Researcher: The target is a polyketide cyclase from Actinomycetota: MIGDRWGVTDAETRLRYPCDEVVPRPVLQAWRGVTVHAPPGRVWRWVAQIRLAPYSYDWIDNLGRRSPRELQDLPEPVPGEPFSRSGGRPLGRILSVTPGTQLTARIMGGVMSYVLVPDGPAGSDGTRLLLKVVTGGGRLLAPFVSVGDLVMARRQLLNVKGLAERGS

The starting antibody Fv, numbered sequentially along each chain, is: VH: QVQLQQPGAELVMPGASVKLSCKASGYISPYNEMHWVKQRPGEGLEWIGEIFISSGYVNDNQKFKGKATLTVDKSSSTAYMQLSSLTSEDSAVYYCARTDFFRDDFDEMRYWGQGTSVTVSS VL: DIQMTQSPSSLSASLGGKVTITCKASQDIFNELAWYQHKPGKGPRLLIHYASNLQPGIPSRFSGSGSGRDYSFSISNLEPVDIATYYCLQFLMDSTFGAGTKLELK

Predicted complex (target, then binder):
């Protein structure tokens, strides 16, 4: 599959992602990953803040509104909450949370898992921020889940990386 | 096979409150959304709201704020809806419905209870 | 607040005929739309999810289509068991039912 993985190792594509339990026979699956030079706890706080904004291309998927550049005092996410917001409008739903470790959500025709892996002992070399996206249905939504979402997911991870590395 | 059990009928006084129950039996999905839906006699279906059973998170229709309160008892897998300050406009059949993962996707409101008929007497 | 406009409110059609019901959303709902059949004394039955995906056990004479804000539901080769009220549901974030279409056979 062209574009099914970006920034991940072969070993990382074989990890268990919580989205695999939700969609055991996906019609599409993709992996994205970045190294973030920040502790897993700091990276987690930014991942949890996706609830406020997409952190991708704001002029495209946030209607020109800027994703917040400062960490806010948010409670830990819980299953059932909106996953993100676009132009202030809530999108998706959180399915599963393990604070500091993973966040899994459904959005439109897909299910996605953010997984934080400490890089080095206790995250001494930073954090591997991994994202797996799977779809098991919604073939009518395939154009919305395919290339566009995969490009936006890459940008999102890069923006989260940049924000989490500030002040480290 | 998921089955949603609701009481058949409730007769209540105007101004009182009633707490409706919906108990799931059979297979339980790890992603537990329970919806509540109202239907007055001769009228269509109206979504009241939903509750995520594992967290208690509620998303409700703004029309029913102050009227309907959704709660859950996680230990018994039972969802509840309390209707307050009852009037004749609240006389209706109230369904619970559950979203479930099926055929590699989420089927919104796949399973339905048989409904509880609430009658607000004069 | 997504509004759903379902048309028509009632239909009469002949056995073996075809009917079409439409739903229009007040905004794009990205195919997050389902169709339900509701008969008196029973809970509603899911027929179609994501605008066009037919549920297992539902006859192929039922179909759905559409995108964006405009969605259609059709029944061909009508049978007496198809007498019911039909509803669309948008479920993008919150949920909204259409007003319903009562189907009667001539």
């Amino acid at each position: 599959m062209i574009g099914d993985r970006w920034g991940v190792t072969d070993a990382e594509t074989r990890l268990r992602y919580p989205c695999d339990e939700v969609v055991p026979r996906p019609v599409l699956q993709a992996w994205r990953g970045v190294t973030v030079h920040a502790p897993p706890g700091r990276v987690w706080r930014w991942v949890a803040q996706i609830r406020l904004a997409p952190y991708s291309y704001d002029w495209i998927d946030n209607l020109g509104r800027r994703s917040p550049r400062e960490l806010q005092d948010l409670p830990e996410p819980v299953p059932g909450e909106p996953f993100s917001r676009s132009g202030g409008r809530p999108l998706g739903r959180i399915l599963s949370v393990t604070p500091g470790t993973q966040l899994t959500a459904r959005i439109m025709g897909g299910v996605m898992s953010y997984v934080l892996v400490p890089d080095g002992p206790a995250g001494s070399d930073g954090t591997r921020l991994l994202l797996k996206v799977v779809t098991g249905g919604g073939r009518l939504l395939a154009p919305f889940v395919s290339v566009g979402d995969l490009v936006m997911a890459r940008r999102q991870l890069l923006n989260v990386k940049g924000l989490a590395e500030r002040g480290s | 096979q998921v089955q949603l059990q609701q009481p058949g009928a409730e007769l209540v006084m105007p101004g009182a409150s009633v707490k409706l129950s919906c108990k799931a039996s059979g297979y339980i999905s790890p992603y537990n959304e329970m919806h509540w839906v109202k239907q007055r006699p001769g009228e269509g279906l109206e979504w009241i709201g939903e509750i995520f059973i594992s967290s208690g998170y509620v998303n409700d229709n703004q029309k029913f704020k102050g009227k309907a309160t959704l709660t859950v008892d996680k230990s018994s897998s039972t969802a509840y809806m309390q209707l307050s300050s009852l009037t004749s406009e609240d006389s209706a059949v109230y369904y619970c419905a559950r979203t479930d993962f099926f055929r590699d996707d989420f089927d919104e409101m796949r399973y339905w209870g048989q409904g509880t008929s609430v009658t607000v007497s004069s | 607040d997504i509004q759903m406009t379902q048309s028509p409110s009632s239909l009469s059609a002949s056995l073996g005929g075809k009917v079409t019901i439409t739903c229009k959303a007040s905004q794009d709902i990205f195919n997050e739309l389902a169709w339900y059949q509701h008969k008196p004394g029973k809970g509603p039955r899911l027929l179609i999810h994501y605008a066009s995906n037919l549920q297992p056990g539902i006859p192929s004479r039922f179909s759905g289509s559409g995108s964006g804000r405009d969605y259609s539901f059709s029944i061909s080769n009508l049978e007496p068991v198809d007498i019911a009220t039909y509803y669309c549901l948008q479920f993008l974030m919150d949920s909204t039912f259409g007003a319903g279409t009562k189907l009667e056979l001539k």

Modeller: Every structure and binding effect we discuss is a computational prediction, not a measurement.

Researcher: The first step is VH Y31R, in CDR-H1, where the tyrosine rests against target Val22 and Leu95. In which direction does it push binding?

Modeller: Upward, in the prediction, so this becomes the parent, the design that later changes build on. VH Arg31 only grazes target Ser96, but the pose shifts: VH Phe102 reaches target Pro18 and Val22, and VH Asn59 meets target Arg93, while three salt bridges disappear. The benefit may come from that resettling.

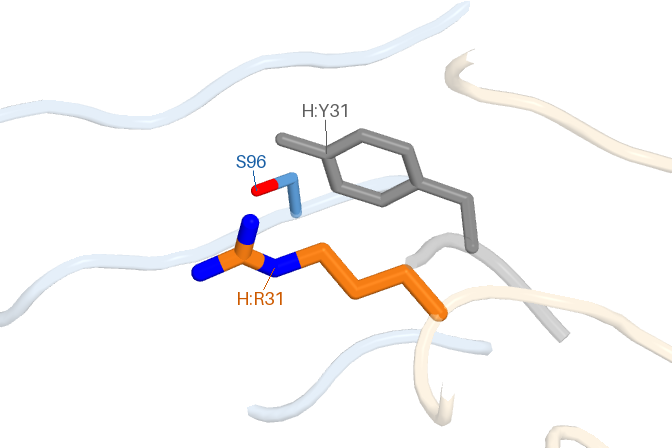
VH Y31R near target Ser96, with the old binder laid onto the new pose, the old side chain gray, the new orange and the target blue. Here and below, any dashes link polar atoms that lie close in one sampled model; the discussion ignores those that don't recur across predictions.

Researcher: In CDR-L3, VL Phe91 hydrogen-bonds through its backbone to target Arg106. Is binding impaired by F91D?

Modeller: Yes, predicted binding is severely impaired, and no reliable pose emerges. Although the contact uses the backbone, the ring may hold the loop in position, which a small, charged aspartate would do poorly.

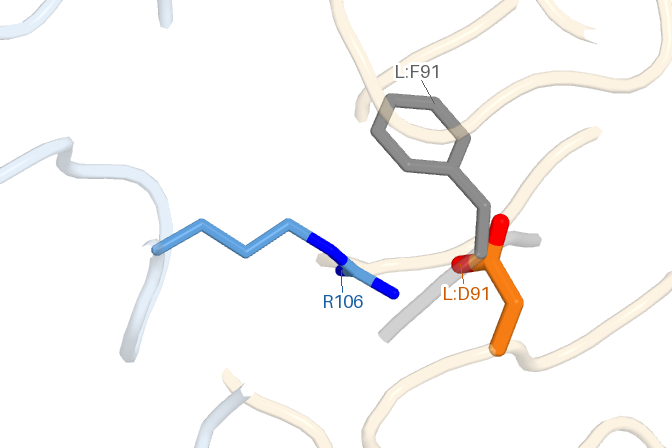
VL F91D beside target Arg106.

Researcher: VH Phe52, in CDR-H2, lies against target Pro79, Gly80 and Arg93. Is F52M a help, a hindrance or neither?

Modeller: A large hindrance, as modelled. Methionine keeps the proline and glycine contacts but loses target Arg93, which gains a salt bridge to VH Glu50. VH Phe102 also leaves target Pro18 and Ser96. A flexible chain probably braces this target loop less well than a flat ring.

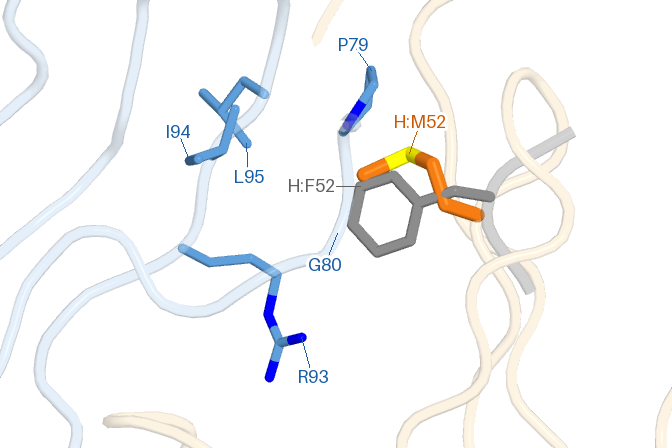
VH F52M with target Pro79, Gly80 and Arg93.

Researcher: Nearby, VH Ser55 touches target Val78 and Pro79 and hydrogen-bonds to the latter's backbone. Which way does S55R move binding?

Modeller: Sharply downward, by prediction, and the antibody cannot be placed with confidence. Arginine is probably too long for a spot where a small hydroxyl reaches the target's main chain.

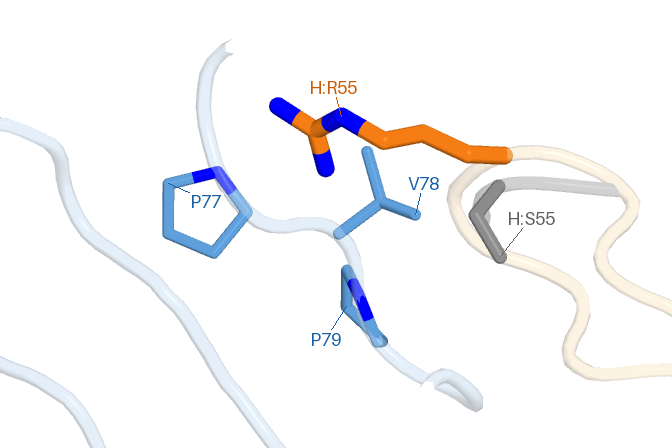
VH S55R laid onto the parent's pose, by target Pro77, Val78 and Pro79.

Researcher: VH Phe101, in CDR-H3, leans on target Leu95. Does F101Y impair binding?

Modeller: Yes, the computed loss is large. Tyrosine keeps that contact and adds a hydrogen bond to target Arg106, and three salt bridges form elsewhere. But the pose shifts, costing packing at target Pro18, Val78 and Arg93. Accommodating the hydroxyl may disturb a fit that matters more than the added polar contacts.

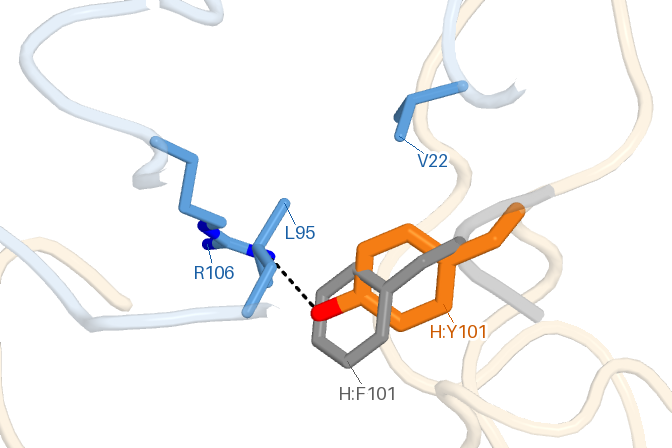
VH F101Y with target Val22, Leu95 and Arg106, the parent laid onto the new pose.

Researcher: In the same loop, VH Phe106 contacts target Val22 and Arg106, with a backbone-to-backbone hydrogen bond to the valine. What is your verdict on F106Y?

Modeller: A help to predicted binding, so the parent now carries VH Y31R and F106Y. Tyrosine keeps both interactions with target Val22 and no longer lies against Arg106, while VH Asp105 gains a salt bridge to target Arg25. The more polar ring may settle the loop in a way that allows this pairing.

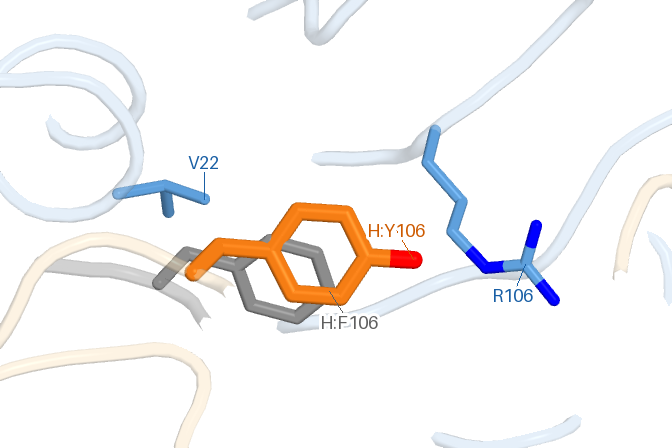
VH F106Y with target Val22 and Arg106.

Researcher: VH Glu50, in CDR-H2, only brushes target Arg93. Where does E50L send binding?

Modeller: Steeply downward, in the prediction. Leucine brushes the same arginine, but that residue loses its hydrogen bond to VH Asn59 and its salt bridge to VL Asp94. A new hydrogen bond from VH Tyr106 to target Arg106 does not compensate. The glutamate's charge likely supports the polar network around target Arg93 despite little direct contact.

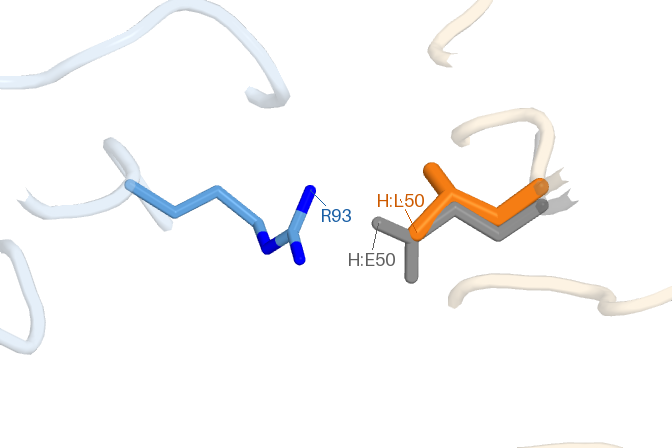
VH E50L beside target Arg93.

Researcher: In the current parent, VH Arg31 forms a salt bridge with target Glu21. Is binding harmed by the reversal, R31Y?

Modeller: Yes, badly, as modelled. Tyrosine settles against target Ser96, but the bridge is gone, as is the one between VL Asp94 and target Arg93. This suggests that a positive charge facing the target's helix now helps hold the pose. Arginine stays.

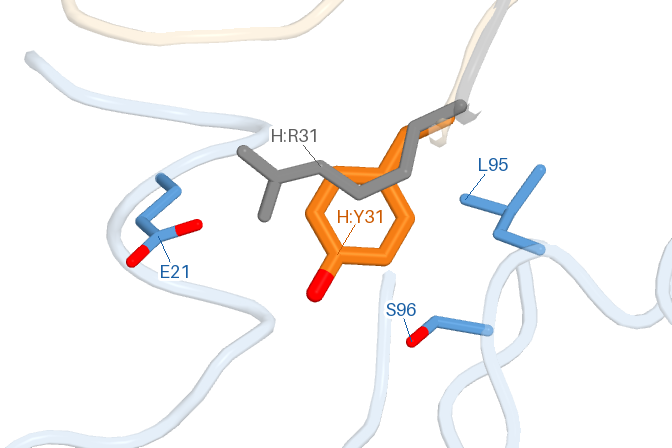
VH R31Y with target Glu21, Leu95 and Ser96.

Researcher: VH Phe102, in CDR-H3, nestles among target Pro18, Glu21, Val22 and Ser96. Does F102L help, hinder or do neither?

Modeller: It hinders predicted binding. Leucine finds no lasting contact, and VH Asp105 loses its hold on target Pro24 and Arg25. Being hydrophobic seems insufficient here, since spanning this patch probably takes the ring's reach and breadth.

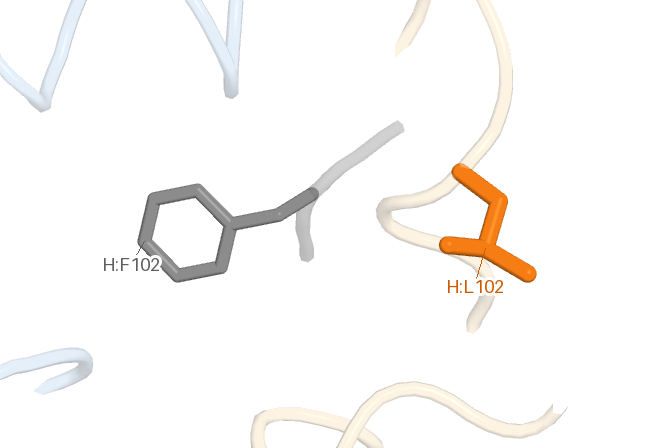
VH F102L, with the parent laid onto the new pose.

Researcher: VH Ser55 still sits against target Val78 and Pro79, bonded to the proline's backbone. In which direction does S55L push binding?

Modeller: Far downward, by computation. The antibody adopts a different pose, with the leucine on target Met108. As with arginine, added bulk and the missing hydroxyl probably spoil the original fit.

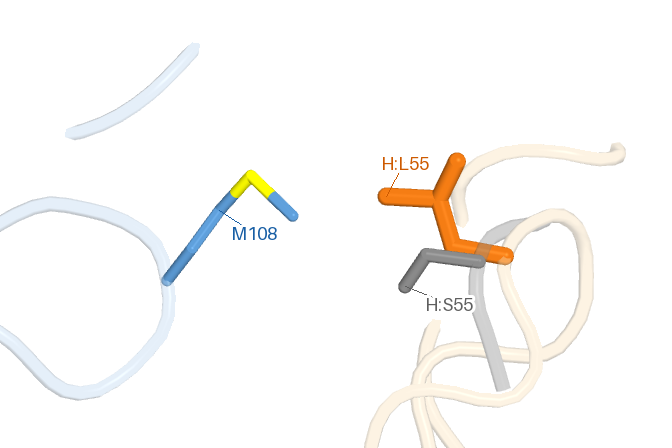
VH S55L beside target Met108, with the parent laid onto the new pose.

Researcher: VH Arg103, in CDR-H3, has no consistent contact with the target. Does binding suffer with R103Y?

Modeller: Yes, it is predicted to weaken. Tyrosine just skims target Glu21, and that glutamate's salt bridge to VH Arg31 is lost. The cost may therefore be indirect, with a seemingly free position disturbing another loop's interaction.

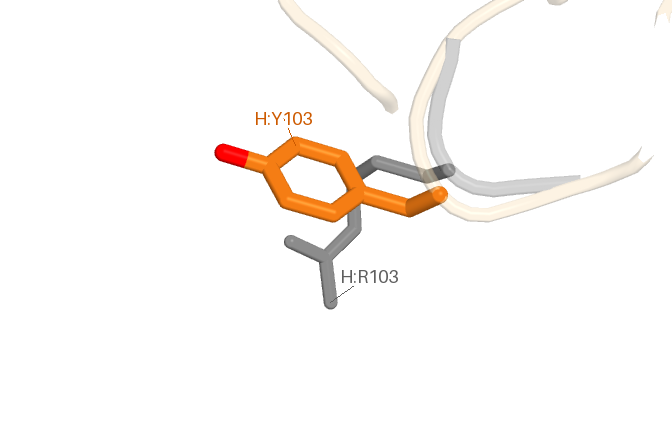
A close-up of VH R103Y.

Researcher: VL Leu92, in CDR-L3, uses its backbone to hydrogen-bond to target Arg106. How do you judge L92V: help, hindrance or neither?

Modeller: Neither, really. Predicted binding is about the same, and the parent keeps leucine. Valine preserves the hydrogen bond, presumably because a similar aliphatic side chain leaves the backbone where it is.

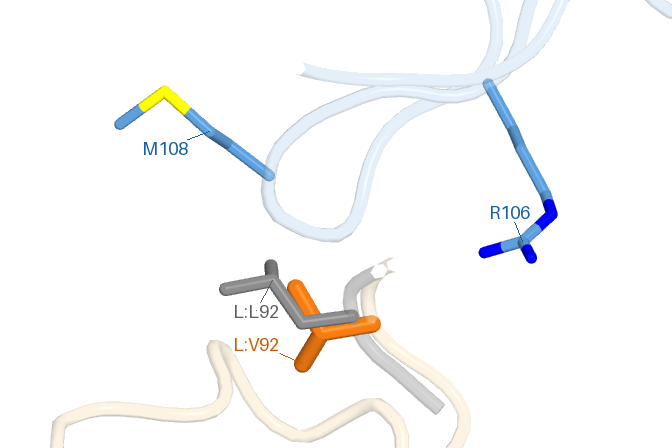
VL L92V with target Arg106 and Met108.

Researcher: Back in CDR-H2, VH Phe52 now covers target Pro79 and Gly80. Which way does F52I take binding?

Modeller: Strongly downward, in the prediction, with no dependable pose. Neither methionine nor branched isoleucine substitutes for the ring, which suggests that this proline and glycine surface suits a flat aromatic face.

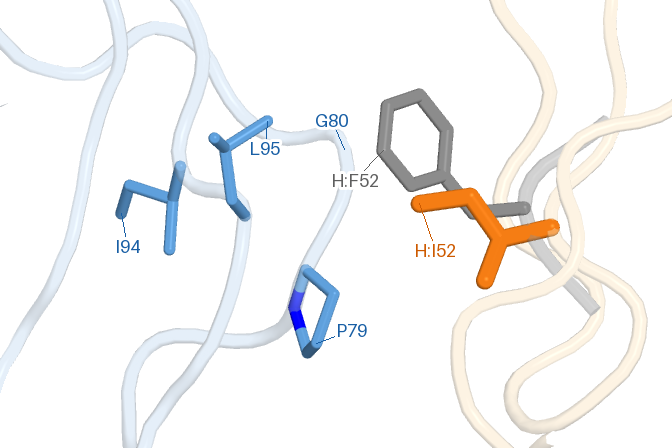
VH F52I laid onto the parent's pose, near target Pro79, Gly80, Ile94 and Leu95.

Researcher: VH Phe101 still rests on target Leu95. Is binding impaired by F101A?

Modeller: Yes, modelled binding drops. Alanine loses that contact and only grazes target Glu21 and Val22, and the bridge from VL Asp94 to target Arg93 goes too. Taken with the tyrosine result, this position seems to need nonpolar bulk without a polar tip.

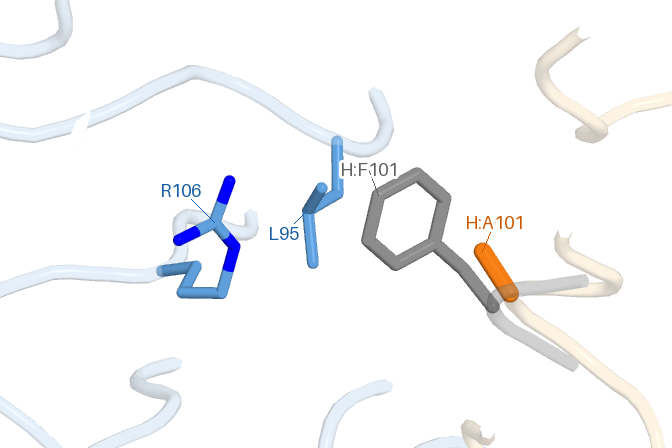
VH F101A with target Leu95 and Arg106.

Researcher: VL Phe30, in CDR-L1, presses against target Met108. What is your verdict on F30V?

Modeller: A major hindrance, as predicted, leaving no trustworthy pose to inspect. Aromatic rings pair well with methionine's sulfur-containing side chain, and valine may be too short to maintain that contact.

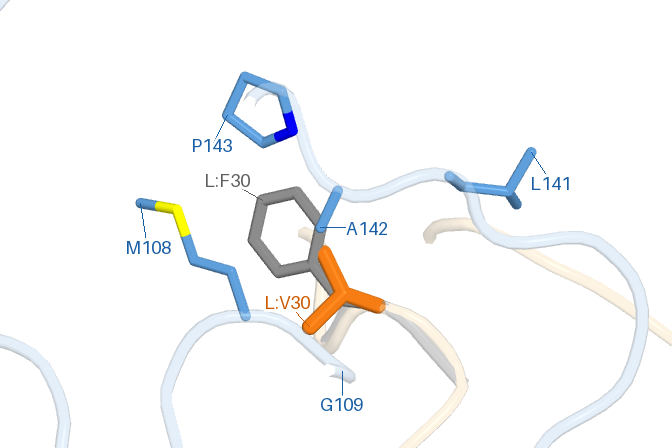
VL F30V laid onto the parent's pose, near target Met108, Gly109 and Leu141.

Researcher: VH S55W replaces the serine that touches target Val78 and bonds to the Pro79 backbone. Where does that move binding?

Modeller: Far downward again, by prediction, and the placement is uncertain. Charged, aliphatic and aromatic replacements all fare poorly, which points to a need for small size, the hydroxyl or both.

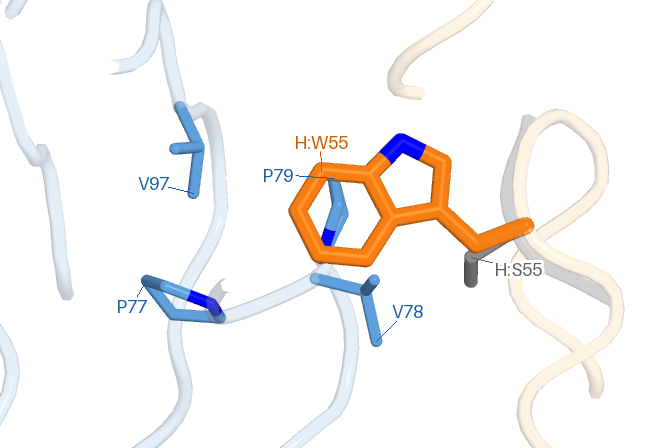
VH S55W laid onto the parent's pose, by target Pro77, Val78, Pro79 and Val97.

Researcher: Which design comes out best overall?

Modeller: The one carrying VH Y31R and F106Y. Its predicted binding is far better than the starting design's, though confidence in its modelled interface is moderate.

Its sequence is: VH: QVQLQQPGAELVMPGASVKLSCKASGYISPRNEMHWVKQRPGEGLEWIGEIFISSGYVNDNQKFKGKATLTVDKSSSTAYMQLSSLTSEDSAVYYCARTDFFRDDYDEMRYWGQGTSVTVSS VL: DIQMTQSPSSLSASLGGKVTITCKASQDIFNELAWYQHKPGKGPRLLIHYASNLQPGIPSRFSGSGSGRDYSFSISNLEPVDIATYYCLQFLMDSTFGAGTKLELK

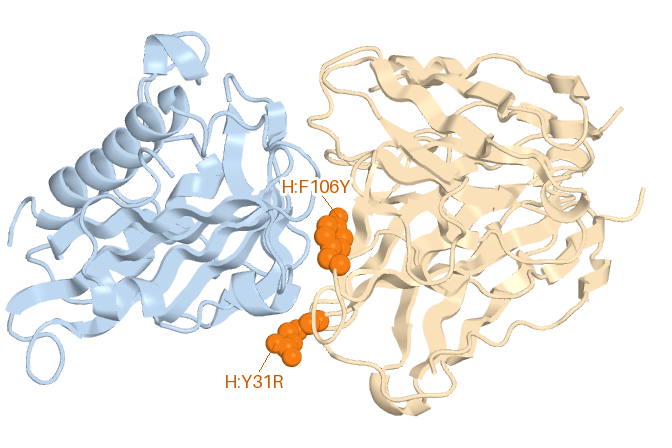
The whole final complex, with the target pale blue, the binder pale orange and the VH Y31R and F106Y side chains as orange spheres.

Researcher: What does this target want from a binder?

Modeller: The predictions favor aromatic rings on its nonpolar patches: VH Phe52 on target Pro79 and Gly80, VH Phe101 on target Leu95, VH Phe102 around target Pro18 and Val22, and VL Phe30 on target Met108. The choice of ring is local, with tyrosine preferred at VH position 106 and phenylalanine at 101.

They also favor complementary charges. VH Arg31 pairs with target Glu21, VH Asp105 with target Arg25, and VL Glu32 with target Arg106. Target Arg93 is met by VL Asp94 and VH Asn59, with VH Glu50 close by. Of these binder positions, only VH 31 and 50 are probed directly.

Finally, they favor a small serine at VH position 55 and phenylalanine at VL position 91, while VL position 92 accepts leucine or valine. They argue against enlarging that serine, trading the rings for aliphatic side chains, or assuming that a side chain with little direct contact is free to change.